Scientist: What surface does the binder cover on this target, an IPT/TIG domain-containing protein from Glycomyces?

Colleague: A patch of loops and neighbouring strands, where an exposed tyrosine lies near small residues and charged side chains. Every structure and binding outcome here comes from computation, with no measurement behind it.

Scientist: The target sequence is: MTQAQQRPGPNEDVAYQAPDINQASPESGREGDTITIRGNHLASVDKCTFQIGHDSRRGEIVHRGEDHQVKVRVPQGLPAGGGQILVSNGAGESNRLKFTVRS

The starting design, a 90-residue minibinder, is: SAELDRIMSKLLSDYRILRSMLDELEKELRENGPSEELVAKIEETKEAMKKYAPEIRYLAQNGMKGAGEIAKKFIAVYIALANLEDAAMN

Computed backbone of the complex, before any changes:
Amino acid sequence: MTQAQQRPGPNEDVAYQAPDINQASPESGREGDTITIRGNHLASVDKCTFQIGHDSRRGEIVHRGEDHQVKVRVPQGLPAGGGQILVSNGAGESNRLKFTVRS
Amino acid sequence: SAELDRIMSKLLSDYRILRSMLDELEKELRENGPSEELVAKIEETKEAMKKYAPEIRYLAQNGMKGAGEIAKKFIAVYIALANLEDAAMN
Repeated sequence: MTQAQQRPGPNEDVAYQAPDINQASPESGREGDTITIRGNHLASVDKCTFQIGHDSRRGEIVHRGEDHQVKVRVPQGLPAGGGQILVSNGAGESNRLKFTVRS
Repeated sequence: SAELDRIMSKLLSDYRILRSMLDELEKELRENGPSEELVAKIEETKEAMKKYAPEIRYLAQNGMKGAGEIAKKFIAVYIALANLEDAAMN
């Protein structure tokens, strides 16, 4: 079994694997705002989760199909505050990024 | 190796089954329109596809020719299912 995080070679860089994310722009937003999440393996993302404390809500995927970015809408019903976001595709869940919900 | 060939062969067979399921779901939306039952079927299919990730990763890790192409096929089906689910919700 390979022990390291797998990276495909140049001609095999397309992988059916969980996303990784490295940037949310902007890093904060209000309910209903559209944000752009950047990373890898994002073309098939179909779920975005926003978590503030114990509260978790699913954001709407506004635009998908690009490997390096996805646009999502900040959901209703979250308390304002610092929290995290992650995205999911058919292979699993991404790492988390800090994100702040503003009132 | 014989194990890698068997895994690839099964993935290709399962891909054909998934394509057929996708075609049937697309037909159901076209003929019957959006519905909660259709959304549930699509979501079930998307969930069932999660098991293929480790198998495809294993082929890629072992340098199997075509691992990237089979990954593209499964990704394309997943995207099509996600788009179909959006349409089935109205």

How do they meet?

Colleague: Through the binder's second and third helices. Its Tyr52, Ala53, Ile56, Phe74 and Ile75 surround target Tyr16, while its Lys46 and Asp86 form salt bridges with target Asp46 and Arg64, respectively. Each candidate carries substitutions in the binder and is compared with the parent, the best design so far.

Scientist: How do Arg57Asn and Ile79Gln alter the interaction?

Colleague: It is predicted to be greatly diminished, with no reliable pose. Binder Arg57 has no steady contact to lose, but Ile79 rests against target Ala43 and Ser44. A polar replacement might weaken that packing, though the pair hides which substitution matters.

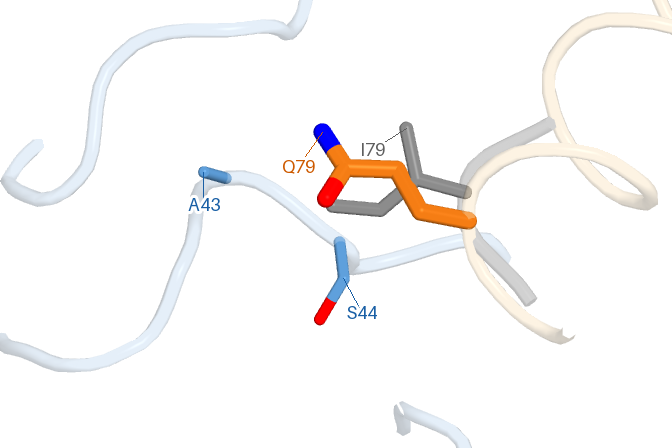
Ile79Gln near target Ala43 and Ser44, with the old side chain gray, the new one orange and target residues blue. In every panel, a dashed line is a polar contact in that particular model; the text goes by what most predictions agree on, which may be fewer bonds.

Scientist: Is Ala53Ile with Tyr78Arg positive, negative or null for affinity?

Colleague: Negative, the prediction says, and the pose is uncertain. Binder Ala53 fits against target Tyr16 and Ala91, where isoleucine may be too bulky. Arginine also removes the binder ring lying on target Asp46, Asn89 and Gly90.

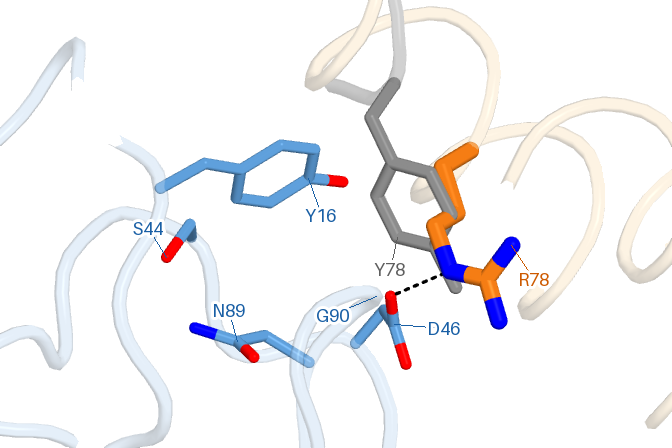
Tyr78Arg with target Tyr16, Ser44, Asp46, Asn89 and Gly90.

Scientist: What is the binding outcome of Ala71Arg with Tyr78Met?

Colleague: Severely impaired binding is expected, without a dependable pose. Binder Ala71 sits against target Ala15, perhaps leaving little room for arginine, and flexible methionine cannot reproduce the flat face of binder Tyr78.

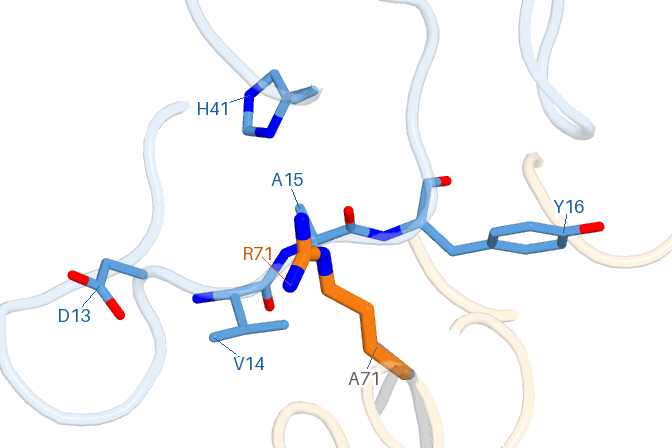
Ala71Arg, laid onto the parent's pose, near target Asp13, Val14, Ala15 and Tyr16.

Scientist: What do Lys46Asn, Ala67Tyr, Ile75Gln and Tyr78His do to the interaction?

Colleague: The modelled interaction is much diminished, and no clear pose emerges. Binder Ala67 has no steady contact, but the other substitutions remove the charge paired with target Asp46, put a polar group against target Tyr16 and shrink the binder's ring at 78. Any could contribute.

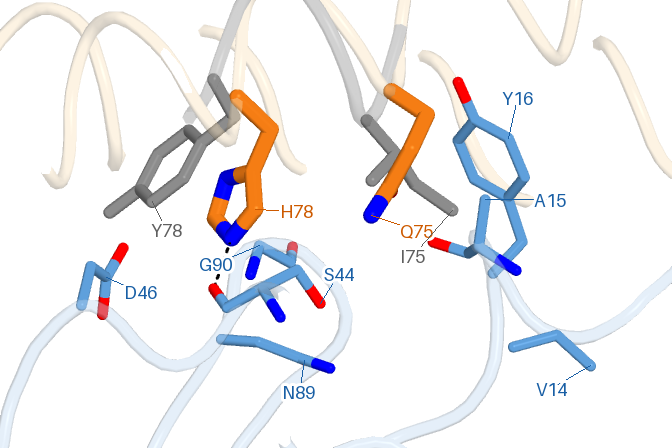
Tyr78His and Ile75Gln with target Tyr16, Asp46, Asn89 and Gly90.

Scientist: How would you rate Tyr78Phe with Ile79Gln for affinity?

Colleague: Positive, by prediction, so this becomes the parent. Binder Phe78 loses the hydrogen bond to target Asp46 but still covers Asp46, Asn89 and Gly90, suggesting that the ring matters more than the hydroxyl. Binder Gln79 keeps contact with target Ser44, so glutamine is tolerated in this setting. As the pose shifts, binder Ala82 reaches target Asp46, and binder Met49 loses its backbone hydrogen bond to target Tyr16.

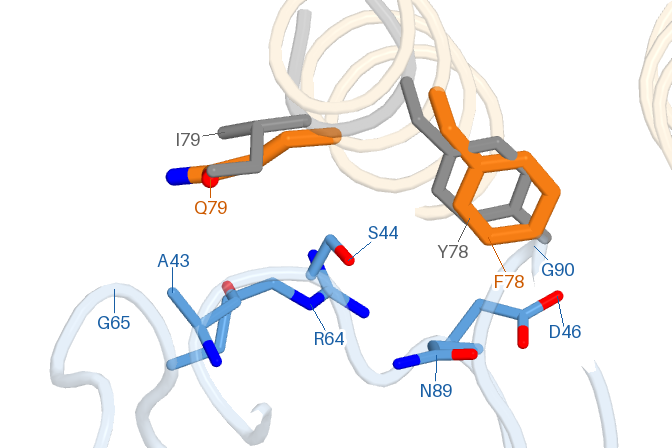
Tyr78Phe and Ile79Gln with target Ala43, Ser44, Asp46, Asn89 and Gly90.

Scientist: Characterise binding with Arg57Asn, Gln61Lys, Ile75Lys and Asn83Asp.

Colleague: Improved binding is predicted, and all four carry forward. Binder Asn57 packs against target Tyr16 and hydrogen-bonds to its backbone, where arginine only grazed the target. Binder Lys75 keeps isoleucine's contact with that tyrosine and adds a hydrogen bond to the backbone of target Ala15. Binder Asp83 turns a hydrogen bond with target Arg64 into a salt bridge, while binder Lys61 just brushes target Asp13. The new polar contacts plausibly help, but none is tested alone.

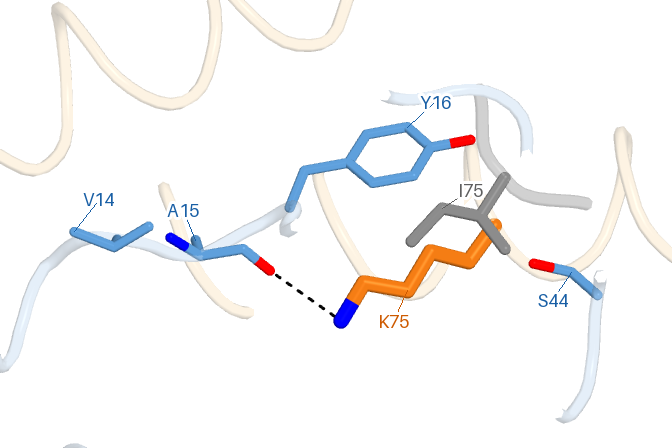
Ile75Lys with target Val14, Ala15, Tyr16 and Ser44.

Scientist: How does the interaction change with Asn57Trp and Ala82Gln?

Colleague: It is computed to weaken sharply, leaving no trustworthy pose. Tryptophan replaces the small binder amide bonded to the backbone of target Tyr16, and glutamine may crowd the spot where binder Ala82 meets target Asp46.

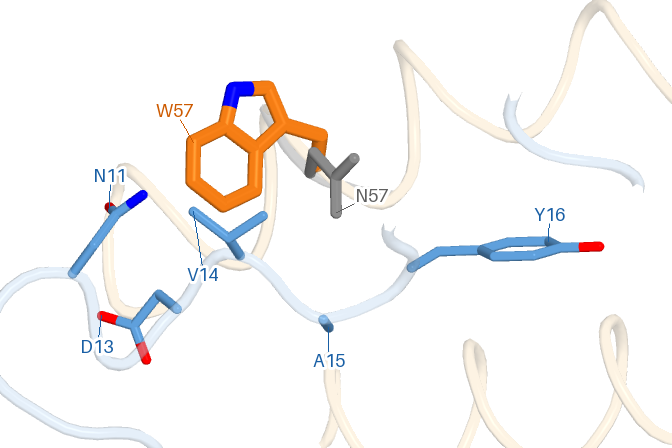
Asn57Trp, laid onto the parent's pose, near target Val14, Ala15 and Tyr16.

Scientist: Are Lys75Gln and Gln79Met positive, negative or null?

Colleague: Strongly negative for predicted affinity. Binder Gln75 still lies against target Tyr16 but loses the hydrogen bond to the Ala15 backbone. Binder Met79 touches target Ser44 and now Arg64, while binder Ala82 leaves target Asp46. The added contact apparently cannot make up for the losses.

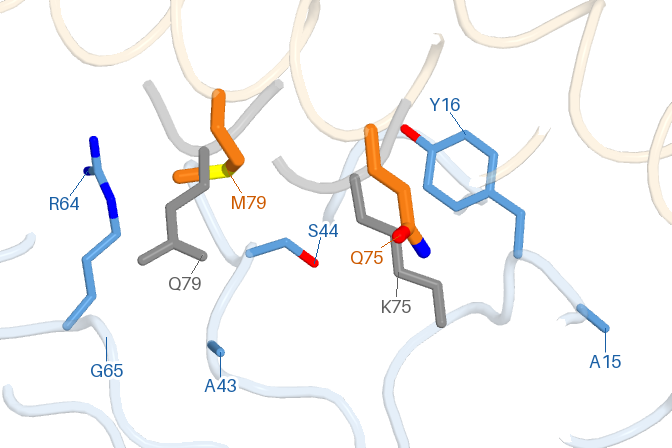
Gln79Met and Lys75Gln with target Ala15, Tyr16, Ser44 and Arg64.

Scientist: What outcome follows from Ile56Trp, Ala60Arg, Phe74Tyr and Lys75Val?

Colleague: Heavily impaired binding in the model, with the pose unresolved. Binder Ile56 and Ala60 skim the target loop around Ala15, so larger residues may collide with it. Tyrosine adds a hydroxyl near target Tyr16, and valine cannot supply binder Lys75's hydrogen bond.

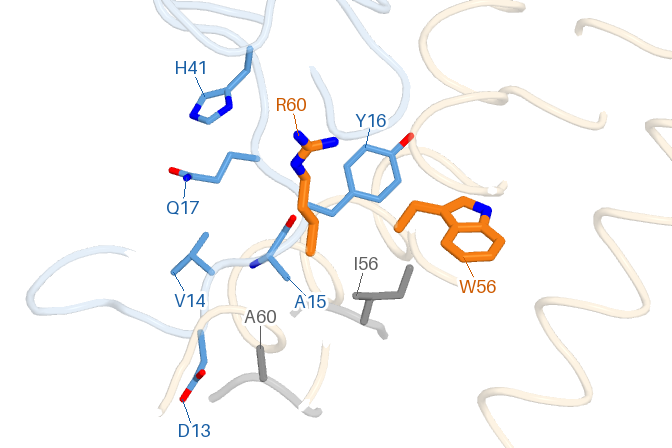
Ala60Arg and Ile56Trp, laid onto the parent's pose, near target Asp13, Ala15 and Tyr16.

Scientist: How do Met49Leu and Glu85Tyr affect the interaction?

Colleague: It is diminished in the prediction. Binder Leu49 grazes target Gly90 just as methionine does. Binder Tyr85 rests against target Arg58 but gives up glutamate's salt bridge to it. That charge pair may be worth keeping, even though the glutamate sits near the like-charged target Asp46.

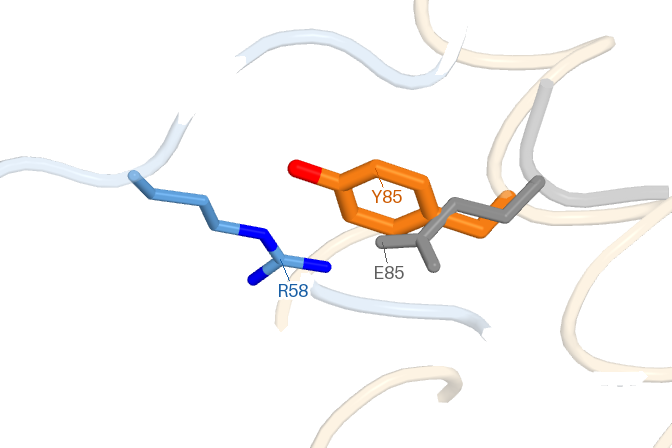
Glu85Tyr with target Arg58.

Scientist: How do Tyr15Glu and Ala48Gly rate for affinity?

Colleague: Positive, as computed, making this candidate the parent. Binder position 15 is in the first helix and 48 in the second, and neither touches the target steadily before or after. The contacts do not explain the gain.

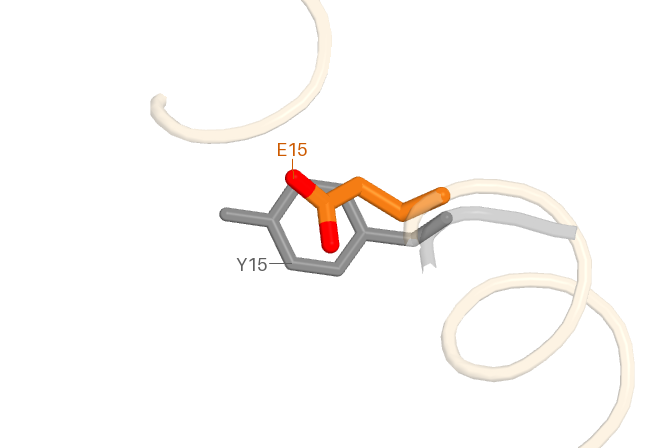
Tyr15Glu, with no target residue close enough to be drawn.

Scientist: Characterise binding with Lys50Thr, Asn57Trp, Lys61Ile and Lys75Thr.

Colleague: Greatly impaired binding is predicted. Binder Trp57 moves to target Gln17, losing asparagine's hydrogen bonds to the backbone of Ala15 and Tyr16. Binder Thr75 loses its hydrogen bond too, and Ile61 stays clear of the target. In the shifted pose, binder Thr50 and Met49 gain backbone hydrogen bonds to target Gly90 and Tyr16, but binder Glu43 and Glu85 part from target Arg58. The new contacts seem a poor trade.

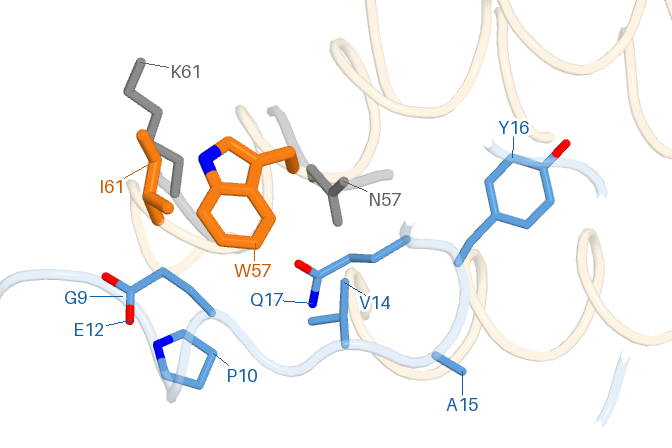
Asn57Trp and Lys61Ile with target Val14, Ala15, Tyr16 and Gln17.

Scientist: What happens to the interaction with Lys50Ala and Gln79Ala?

Colleague: It is expected to be much diminished. Binder position 50 only skims the target around Gly90 either way, but Ala79 no longer reaches target Ser44. The pose moves, separating binder Ala71 from target Ala15, and binder Asp83 and Asp86 from target Arg64. A longer side chain at 79 may help seat the third helix.

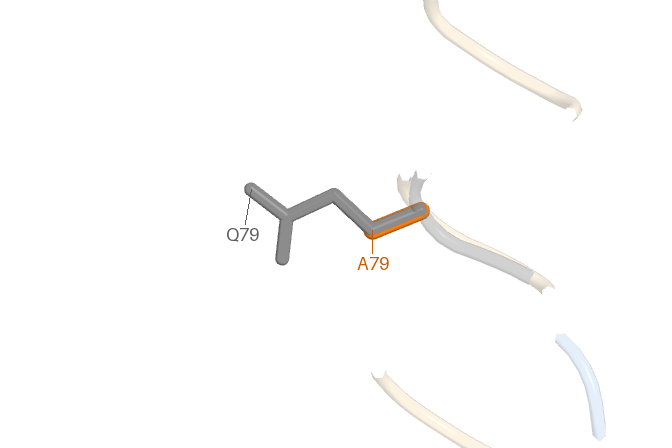
Gln79Ala, with the old binder laid onto the new pose and no target residue close enough to be drawn.

Scientist: Is Ala60Asn with Glu85Met positive, negative or null?

Colleague: Very negative for modelled affinity, and no convincing pose remains. Asparagine adds bulk where binder Ala60 skims target Asp13 and Ala15. Methionine removes a charge paired with target Arg58, a loss shared with the earlier tyrosine.

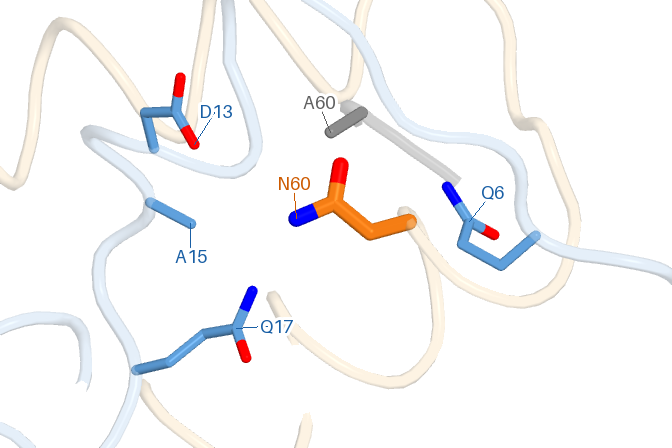
Ala60Asn with target Gln6, Asp13, Ala15 and Gln17.

Scientist: What is the binding outcome of Glu43Tyr with Lys61Phe?

Colleague: Impaired binding, as predicted. Binder Tyr43 loses glutamate's salt bridge to target Arg58 and finds no steady contact in return. Binder Phe61 merely brushes target Asp13, so the lost charge pair is the likelier cause.

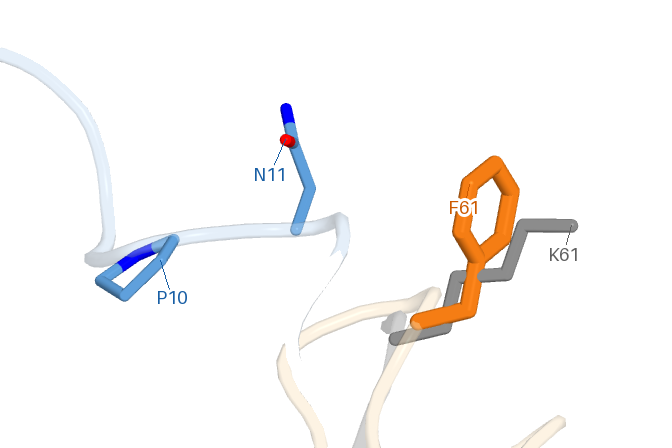
Lys61Phe with target Pro10 and Asn11.

Scientist: How do Lys75Tyr, Phe78Trp, Asp83Ser and Asp86Glu alter the interaction?

Colleague: The computed interaction is greatly diminished, with no settled pose. Bulkier residues replace binder Lys75 at target Tyr16 and binder Phe78 at target Asn89 and Gly90. Both binder aspartates facing target Arg64 also change, one losing its charge and the other lengthening. Their effects cannot be separated.

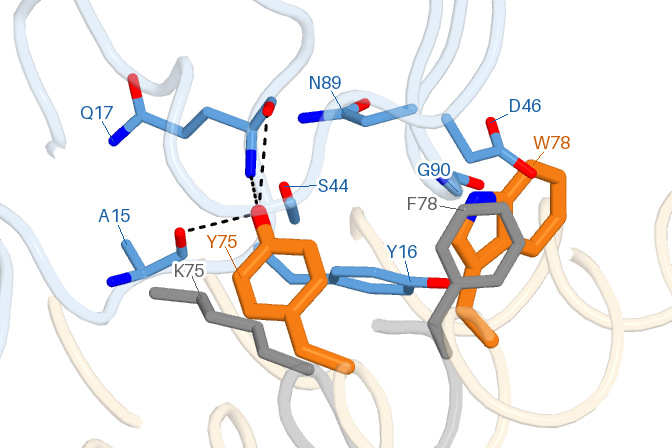
Phe78Trp and Lys75Tyr with target Ala15, Tyr16, Asp46, Asn89 and Gly90.

Scientist: Rate Lys46Arg, Ala67Gly, Phe74Tyr and Lys75Arg for affinity.

Colleague: Strongly negative in the prediction, without a credible pose. Both arginines preserve charge, but their broad tips may fit poorly where the binder's lysines meet target Asp46 and the Ala15 backbone. Glycine could also loosen the third helix, and tyrosine adds polarity beside target Tyr16.

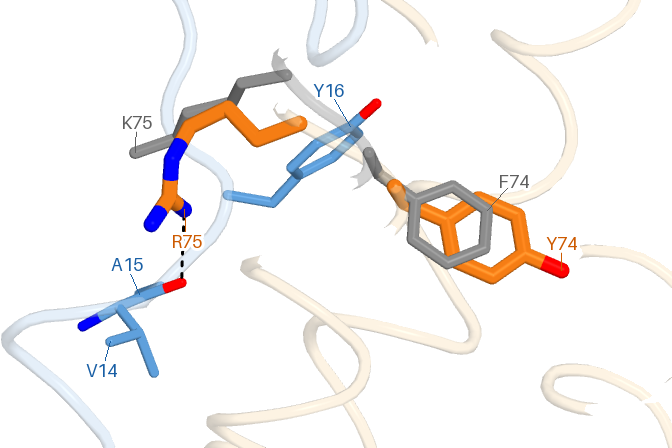
Lys75Arg and Phe74Tyr with target Val14, Ala15 and Tyr16.

Scientist: Characterise binding with Asn62Arg, Ala67Val, Lys75Arg and Glu85Asn.

Colleague: Severely impaired binding is expected. Binder Arg75 still lies along target Tyr16, but bonds to the backbone of Val14 instead of Ala15. Binder Asn85 loses the salt bridge to target Arg58, and the shifted pose takes binder Ala82 off target Asp46. Binder Arg62 and Val67 offer little contact, so the changes at 75 and 85 are the more plausible causes.

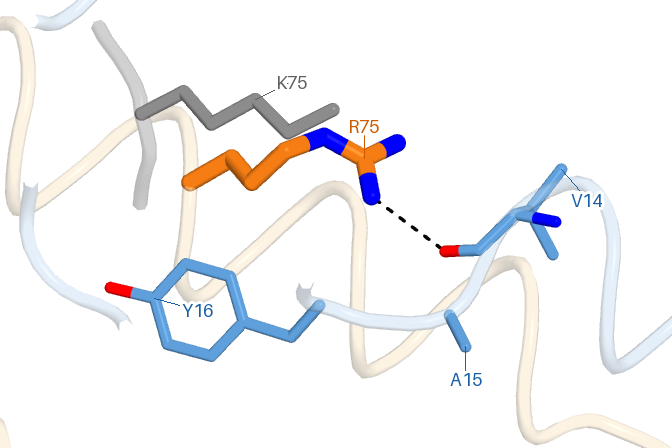
Lys75Arg with target Val14, Ala15 and Tyr16.

Scientist: What do Lys61Glu and Ala82Val do to the interaction?

Colleague: It is predicted to be far weaker. Binder Glu61 only grazes target Pro10. Binder Val82 meets target Arg64 where alanine met Asp46, and the pose shifts, breaking binder Glu85's salt bridge with target Arg58. A branched side chain may be too large here.

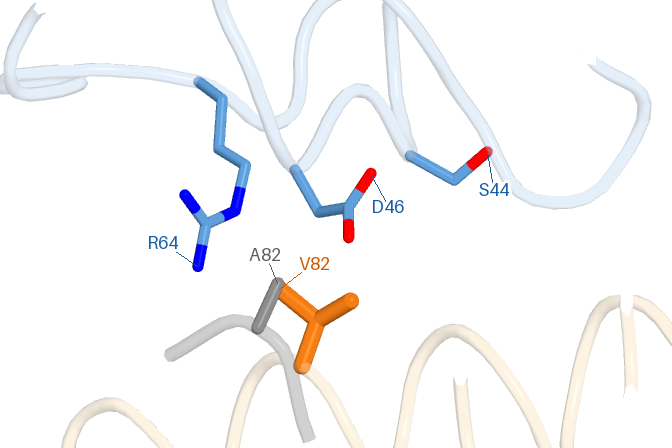
Ala82Val with target Ser44, Asp46 and Arg64.

Scientist: Which design is best overall?

Colleague: The one carrying Tyr15Glu, Ala48Gly, Arg57Asn, Gln61Lys, Ile75Lys, Tyr78Phe, Ile79Gln and Asn83Asp. It is predicted to bind far better than the starting design, with a confidently modelled interface.

Its sequence is: SAELDRIMSKLLSDERILRSMLDELEKELRENGPSEELVAKIEETKEGMKKYAPEINYLAKNGMKGAGEIAKKFKAVFQALADLEDAAMN

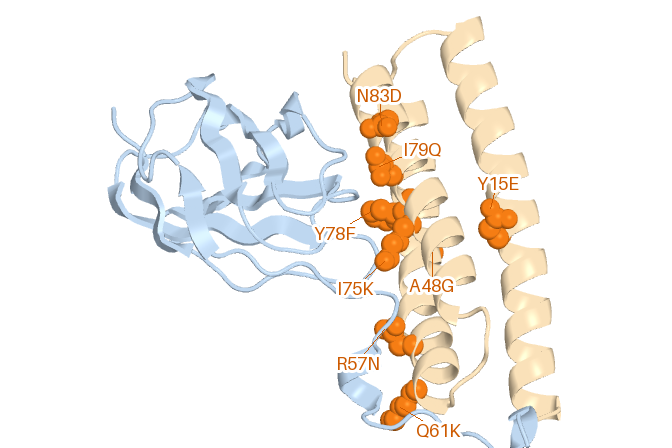
The final complex, with the target pale blue, the binder pale orange and side chains that differ from the start as orange spheres.

Scientist: What does this target want from a binder?

Colleague: The predictions favor side chains that both pack against target Tyr16 and hydrogen-bond to its loop's backbone, as binder Asn57 and Lys75 do. They favor phenylalanine at binder 78 over target Asp46, Asn89 and Gly90, glutamine at 79 reaching target Ser44, and small alanines at 53, 71 and 82. Complementary charges complete the interface: binder Lys46 for target Asp46, binder Glu43 and Glu85 for target Arg58, and binder Asp83 and Asp86 for target Arg64.

Since substitutions come in groups, the lesson at any single position is an inference. Still, the predictions argue against enlarging those alanines or Ala60, replacing Asn57 or Lys75, trimming Gln79 to alanine, or removing the acids that face the target's arginines.